Redesigning a minibinder against triosephosphate isomerase

A protein surface that mixes strands, helices and charged loops sets a binder several chemical tasks at once. Backbone groups need hydrogen-bond partners, nonpolar side chains need cover, and charges must find either water or an opposite charge. This site on the glycolytic enzyme triosephosphate isomerase posed all of these to a 63-residue minibinder. The structures and outcomes described here were all computed, and none was measured.

Target sequence: NRNTCIGEKLDEREAGITEKVVFEQTKVIADNLKDWSKVVLAYEPVWAIGTGKTATPQQAQEVHEKLRGWLKSNVSDAVAQSTRIIYGGSVTGATCKELASQPDVNGLLVGGASLKPEFVDIINAKQ

Starting binder: LPEMVFIINNEPDEGKPPIINIFREGYVDEEYYLTDYKYENKILTLYLIDEDGEKVTMTFKLQ

Structure prediction before any mutation:
């Protein structure tokens, strides 16, 4: 299994081209991928990695929903429904519950070097 | 030391415990079902079941 990561830079988000960027990245993955059954697609905005900044739940859901729509249109209905799309980037105990509650956020990505007591809250984010 | 990455699946299959994936050096090594955990004195212990149904225990010192 492979963790496949995509995400836009801050200037790309500010320019309003997040969707274009993440779709192009996803297409590269799809062009080189034979079997989706063991794939986890990770949305990790570059501006959120190691910065203490993270997407709002609404921002994460919007991108995740569009990525699932892309899979439906460009790969298949089955892949769109079955592929886990996860969010990463400075996830904390304070932010994890609302992120995890979003319908198209299937999980959270946490780096091992960031293991803090709040990791327990992240494990329990969806209750 | 290669960074470990945890993927926490918050919507497991019906009737199953949450799934934790552990990636090392950019690869998913194995999927685990998280059956219980213990957190005590900054030590986190995960009680896991692997894909073969075998019990696995992992212990981490939290910062």
């Amino acid at each position: 299994n492979r963790n496949t990561c995509i995400g836009e830079k801050l200037d790309e988000r500010e320019a309003g081209i997040t969707e274009k960027v993440v779709f192009e990245q996803t297409k590269v993955i799809a062009d080189n991928l034979k079997d989706w059954s063991k794939v986890v697609l990770a949305y990790e905005p570059v501006w959120a990695i190691g910065t203490g900044k993270t997407a709002t739940p609404q921002q994460a859901q919007e991108v995740h929903e569009k990525l699932r729509g892309w899979l439906k249109s460009n790969v298949s209905d089955a892949v769109a429904q079955s592929t886990r799309i996860i969010y990463g980037g400075s996830v904390t105990g304070a932010t994890c519950k609302e992120l995890a509650s979003q319908p198209d956020v299937n999980g959270l990505l946490v780096g091992g070097a960031s293991l803090k007591p709040e990791f327990v809250d992240i494990i329990n984010a969806k209750q | 030391l290669p960074e470990m990455v945890f993927i926490i699946n918050n919507e497991p299959d019906e009737g199953k415990p949450p799934i934790i994936n552990i990636f090392r050096e950019g690869y998913v090594d194995e999927e685990y079902y998280l059956t219980d955990y213990k957190y005590e004195n900054k030590i986190l212990t995960l009680y896991l079941i692997d894909e073969d149904g075998e019990k696995v225990t992992m212990t981490f010192k939290l910062q």

In the starting model, the binder's first strand ran alongside the target, with binder F6, I8 and N10 making backbone hydrogen bonds to target V110, L108 and N106. Binder I8, Y37, Y39 and L44 covered a helical patch spanning target P117 to N124. Each step edited the binder and was compared with the running best, initially this design.

The first step was N21H+E31M. Binder N21, in the second strand, grazed target R84, and the loop residue E31 formed a salt bridge with the same arginine. Predicted binding was about the same, and the edits were set aside. Neither new residue kept a steady target contact, so the salt bridge seemed dispensable, as solvent-exposed ion pairs often are.

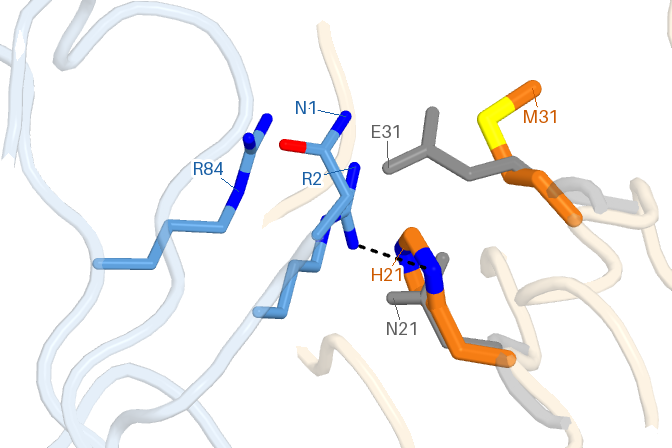
N21H+E31M near target N1, R2 and R84, with old side chains in gray, new ones in orange and target residues in blue. These views use one predicted model apiece and draw its polar contacts as dashes; the text goes by what most predictions agree on, which may be fewer bonds.

Next came Y27E, at a binder loop position with no lasting contact to the target. The edit made no real difference to predicted binding and was not kept. The glutamate found no partner either, which probably explained why a new charge was tolerated.

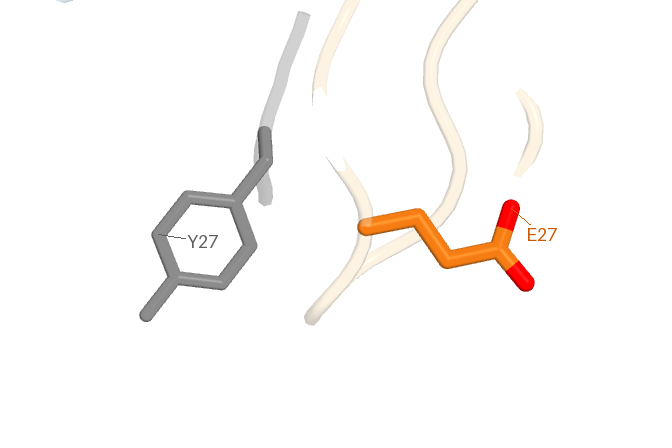
Y27E, with the old binder laid onto the new pose and no target residue close enough to draw.

F23T replaced a phenylalanine in the binder's second strand that rested against target N3. Expected affinity held level, and the running best stayed. Threonine hydrogen-bonded to the same asparagine, so a polar contact apparently made up for the lost ring.

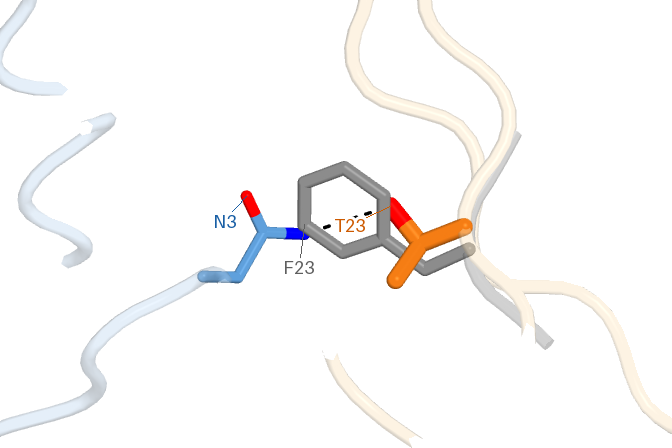
F23T beside target N3.

E3S removed a charge near the binder's amino terminus, where the glutamate had no steady hold on the target. Predicted binding was essentially unchanged, and the edit was dropped. Serine was just as unengaged, suggesting that this side chain mattered little in the starting pose.

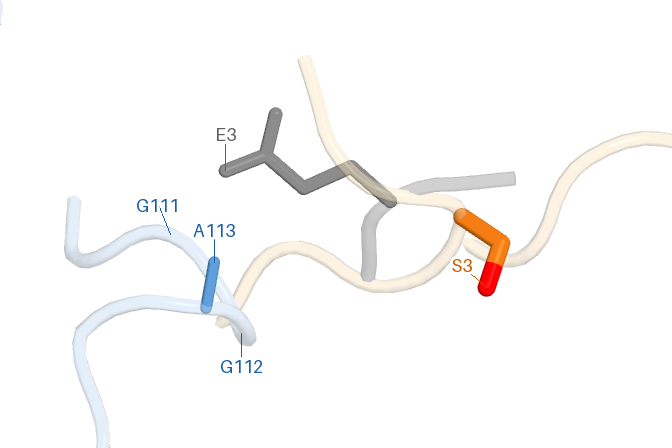
E3S near target G111, G112 and A113.

L44R changed a leucine in the binder's fourth strand that lay against target F119. Predicted binding was weaker, and leucine stayed. The variant could not be placed reliably on the target, so its contacts were unknown. A likely cause was the cost of bringing a long, charged side chain onto a nonpolar patch.

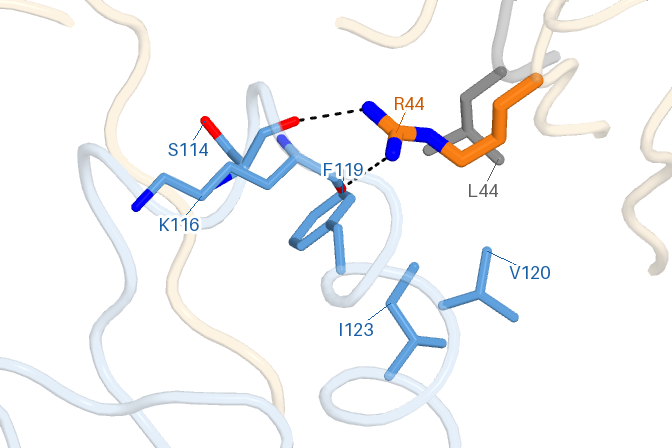
L44R with target S114, K116, F119, V120 and I123.

The following step, L62K, altered a leucine in the binder's carboxy-terminal tail that nestled against target L115, K116 and P117. This edit was expected to reduce affinity and was discarded. Again the model settled on no trustworthy binding arrangement. Lysine would plausibly have covered the leucine and proline poorly while putting a positive charge close to target K116.

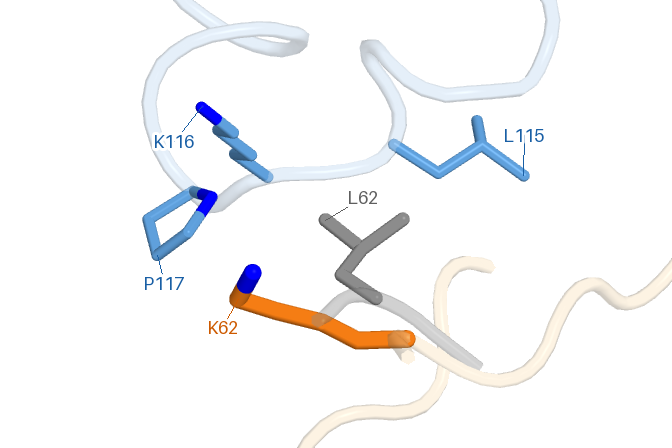
L62K with target L115, K116 and P117.

M4A trimmed a methionine at the start of the binder's first strand, whose backbone was hydrogen-bonded to target G112. Predicted binding hardly moved, and the edit was not adopted. Alanine only brushed target V110, G111 and G112, so neither the methionine side chain nor that hydrogen bond appeared essential.

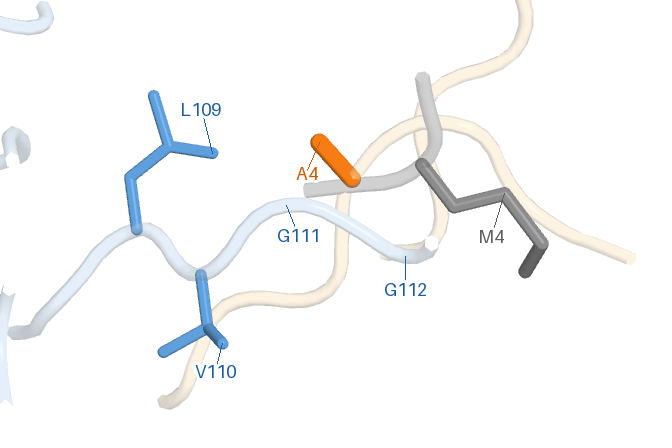
M4A near target L109, V110, G111 and G112, with the old binder laid onto the new pose.

M4K put lysine in place of the same methionine, with its backbone link to target G112. Predicted binding was stronger, and this became the running best. The lysine lay against target L109, and the whole pose shifted. Binder V5 left L109, while binder F6 lost both its backbone bond to target V110 and its contact with target L115. Binder L1 and P2 picked up target S114, with L1 also reaching target F119.

The strand seemed to have slid by about one residue, which in a strand sends each side chain to the opposite face. Since alanine had changed little, the gain probably came from lysine itself, whose hydrocarbon stem could cover the leucine while its charged tip pointed toward acidic target E44.

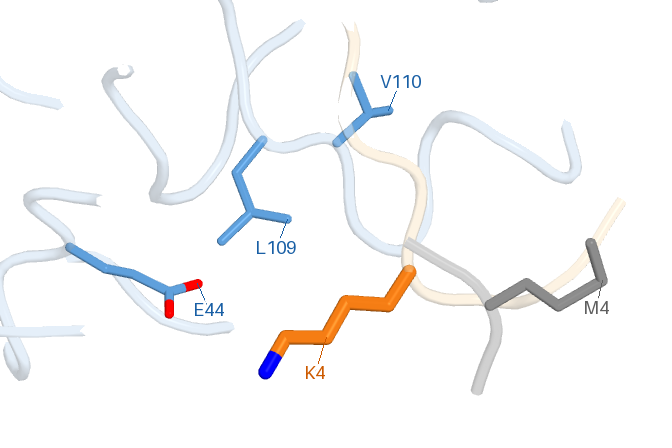
M4K with target E44, L109 and V110, with the old binder laid onto the new pose.

F6M was made in this shifted pose, where the binder's phenylalanine pressed on target N3, I86 and L109. The edit was expected to enhance affinity greatly and was carried forward. Methionine settled against target V40 and I86. Further along, binder N10 gained hydrogen bonds to the backbone of target A100, Q102 and V105, while binder L1 and P2 gave up their recent contacts. A flexible, unbranched side chain probably fitted among the target's strand residues better than a rigid ring, letting the rest of the binder strand seat itself. In this model, binder K4 also formed a salt bridge with target E44.

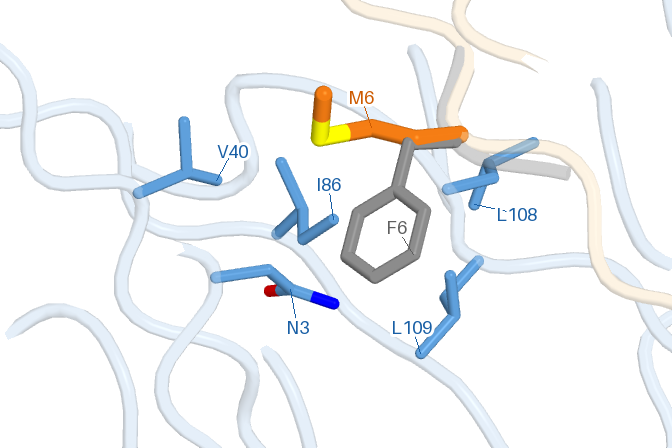
F6M with target N3, V40, I86, L108 and L109.

L44I swapped the binder's leucine, now packed against target F119 and I123, for its isomer. Predicted binding weakened, and the running best was retained. Isoleucine only skimmed target F119, V120 and I123. Binder I7 gained contact with F119, but binder R24 lost its hydrogen bond to target S114. Together with the arginine result, this suggested that position 44 needed leucine's shape as well as its nonpolar character, since isoleucine branches closer to the backbone.

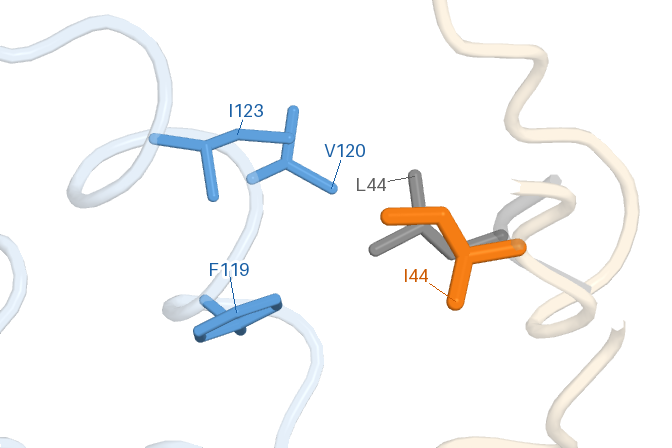
L44I with target F119, V120 and I123.

K4L+L34M changed two binder strands. K4 paired with target E44 and leaned on target L109, while L34, in the third strand, touched target I123. Predicted binding was much weaker, and neither edit was kept. The new residues still reached L109 and I123, respectively, but the salt bridge was gone. Binder N10 also lost its links to target Q102, N106 and K126, although binder Y39 gained target P117. Losing the charge pair was a plausible cause and fitted the earlier edits at position 4, but a contribution from L34M could not be excluded.

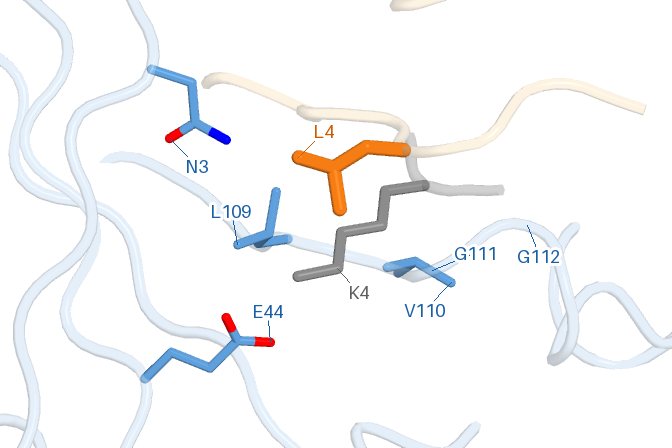
K4L with target N3, E44, L109, V110, G111 and G112.

I7V shortened a residue in the middle of the binder's first strand, which made a backbone bond to target L108 and packed against target I122 and I123. The edit was expected to reduce affinity sharply, so isoleucine stayed. Valine preserved the backbone bond and touched target F119 and I123, but no longer reached I122. Binder N10, R24 and L44 lost contacts with target A100, S114 and I123, respectively, and new contacts near the target's amino terminus evidently did not compensate. One missing carbon seemingly left the space against the helix underfilled.

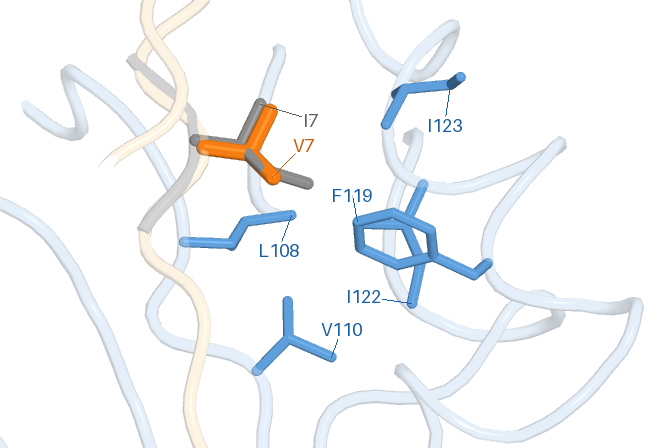
I7V with target L108, V110, F119, I122 and I123.

N10S+Y37N shrank two well-connected binder residues. N10, in the loop after the first strand, hydrogen-bonded to target A100, Q102, V105, N106 and K126. Y37, in the third strand, covered target V120, I123 and N124 and hydrogen-bonded to the last of these. Predicted binding was stronger, and the pair entered the running best.

Serine kept only a glancing contact with target K126, whereas the new asparagine retained target I123 and the hydrogen bond to N124. Binder P12 came against K126, binder Y39 reached target P117, and binder E11 lost a salt bridge to target R84. The contacts did not readily explain the gain, and neither edit could be credited alone.

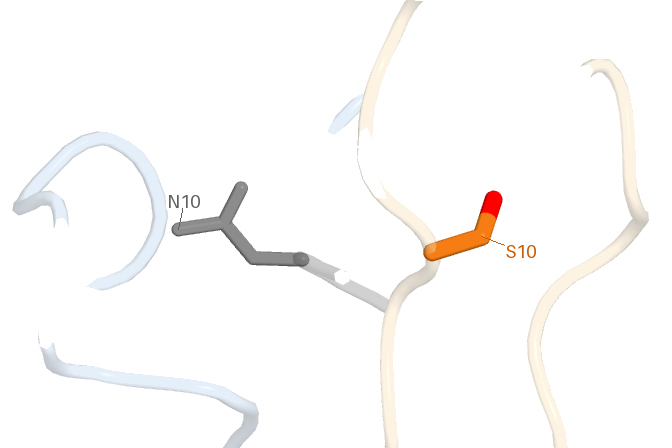
N10S, with the old binder laid onto the new pose and no target residue close enough to draw.

I7V+S10N combined valine at position 7 with the original asparagine at 10. Binder I7 was now bonded to the backbone of target L108 and packed against target F119, I122 and I123, while binder S10 just grazed target K126. The pair was expected to reduce affinity and was left out. Asparagine recovered its bonds to target A100, Q102, V105 and N106, and the binder E11 salt bridge returned as the P12 contact disappeared. Valine, however, kept only its backbone bond. The restored polar network apparently could not pay for the lost nonpolar packing.

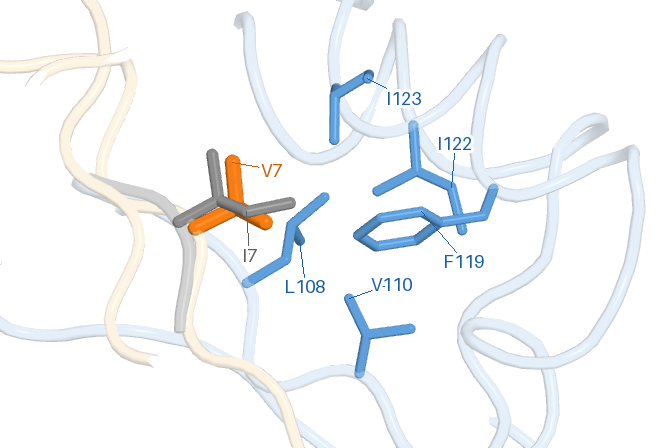
I7V, made together with S10N, near target L108, V110, F119, I122 and I123.

I7V was then made alone on the same running best, removing the isoleucine that spanned target F119, I122 and I123. Predicted binding was far weaker, and the edit was rejected. Valine held the backbone of target L108 and touched F119 and I123, but again missed I122, and binder P12 left target K126. This confirmed that the models disfavored valine in both backgrounds. The milder loss with S10N also hinted that asparagine at 10 could be useful, at least when position 7 was too small.

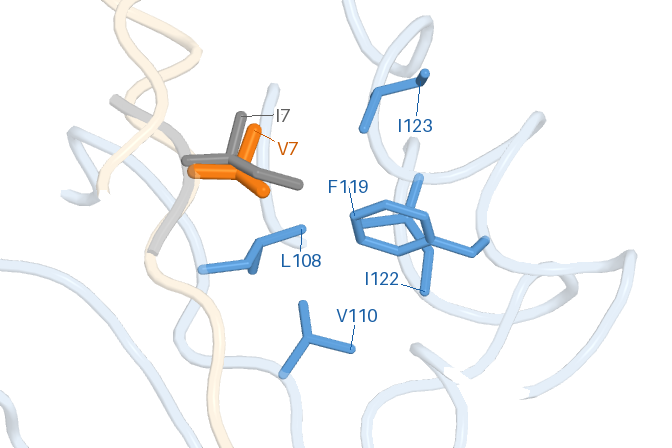
I7V alone, with target L108, V110, F119, I122 and I123.

E3D+Y27D placed aspartate at two binder loop positions. E3 lightly brushed target V110, G111 and L115, and Y27 had no persistent partner. Expected affinity fell steeply, and the running best stood. D3 still grazed V110 and G111, D27 stayed unengaged, and binder M6 and E31 gained contacts with target N3 and N1, respectively. Such small changes did not account for the loss. Both positions had tolerated other edits, but that was before the pose shifted.

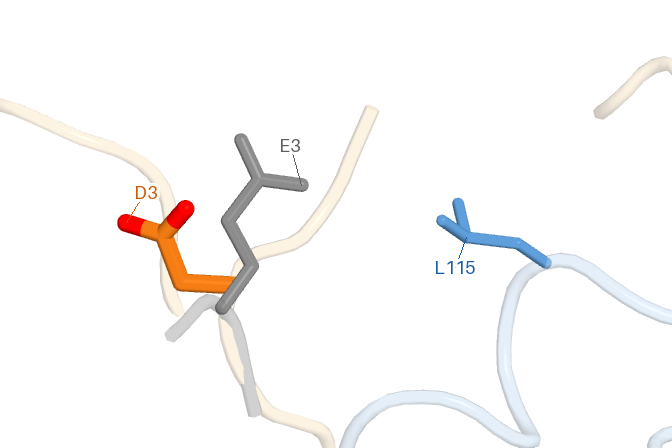
E3D near target L115.

The best design overall carried M4K+F6M+N10S+Y37N. Its predicted binding was far stronger than that of the starting binder, and its interface was modelled with confidence.

Final binder: LPEKVMIINSEPDEGKPPIINIFREGYVDEEYYLTDNKYENKILTLYLIDEDGEKVTMTFKLQ

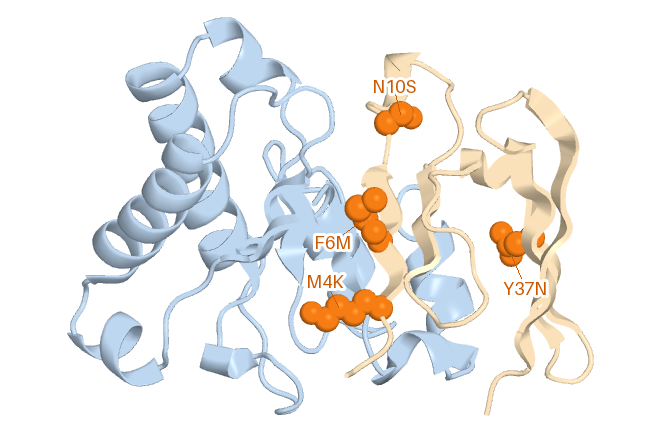
The final complex, with the target in pale blue, the binder in pale orange and the side chains that differ from the start as orange spheres.

Taken together, the predictions favored a binder strand paired with the target backbone, joining binder V5, I7 and N9 to target V110, L108 and N106. On one face, they favored lysine at binder position 4, across target L109 and paired with target E44, and flexible methionine at 6, against target V40 and I86. On the other, they favored isoleucine at 7, long enough to reach target I122 as well as F119 and I123. Leucines at binder 44 and 62 completed the nonpolar cover, over target F119 and I123 and over target L115 to P117, respectively. The smaller polar residues at binder 10 and 37 were favored as a pair, with N37 keeping the hydrogen bond to target N124.

The predictions argued against positive charge at binder 44 or 62, isoleucine at 44 and valine at 7, and against the combinations K4L+L34M and E3D+Y27D. Above all, they favored nonpolar side chains of the proper length and shape along the paired strand and against the target's helical patch.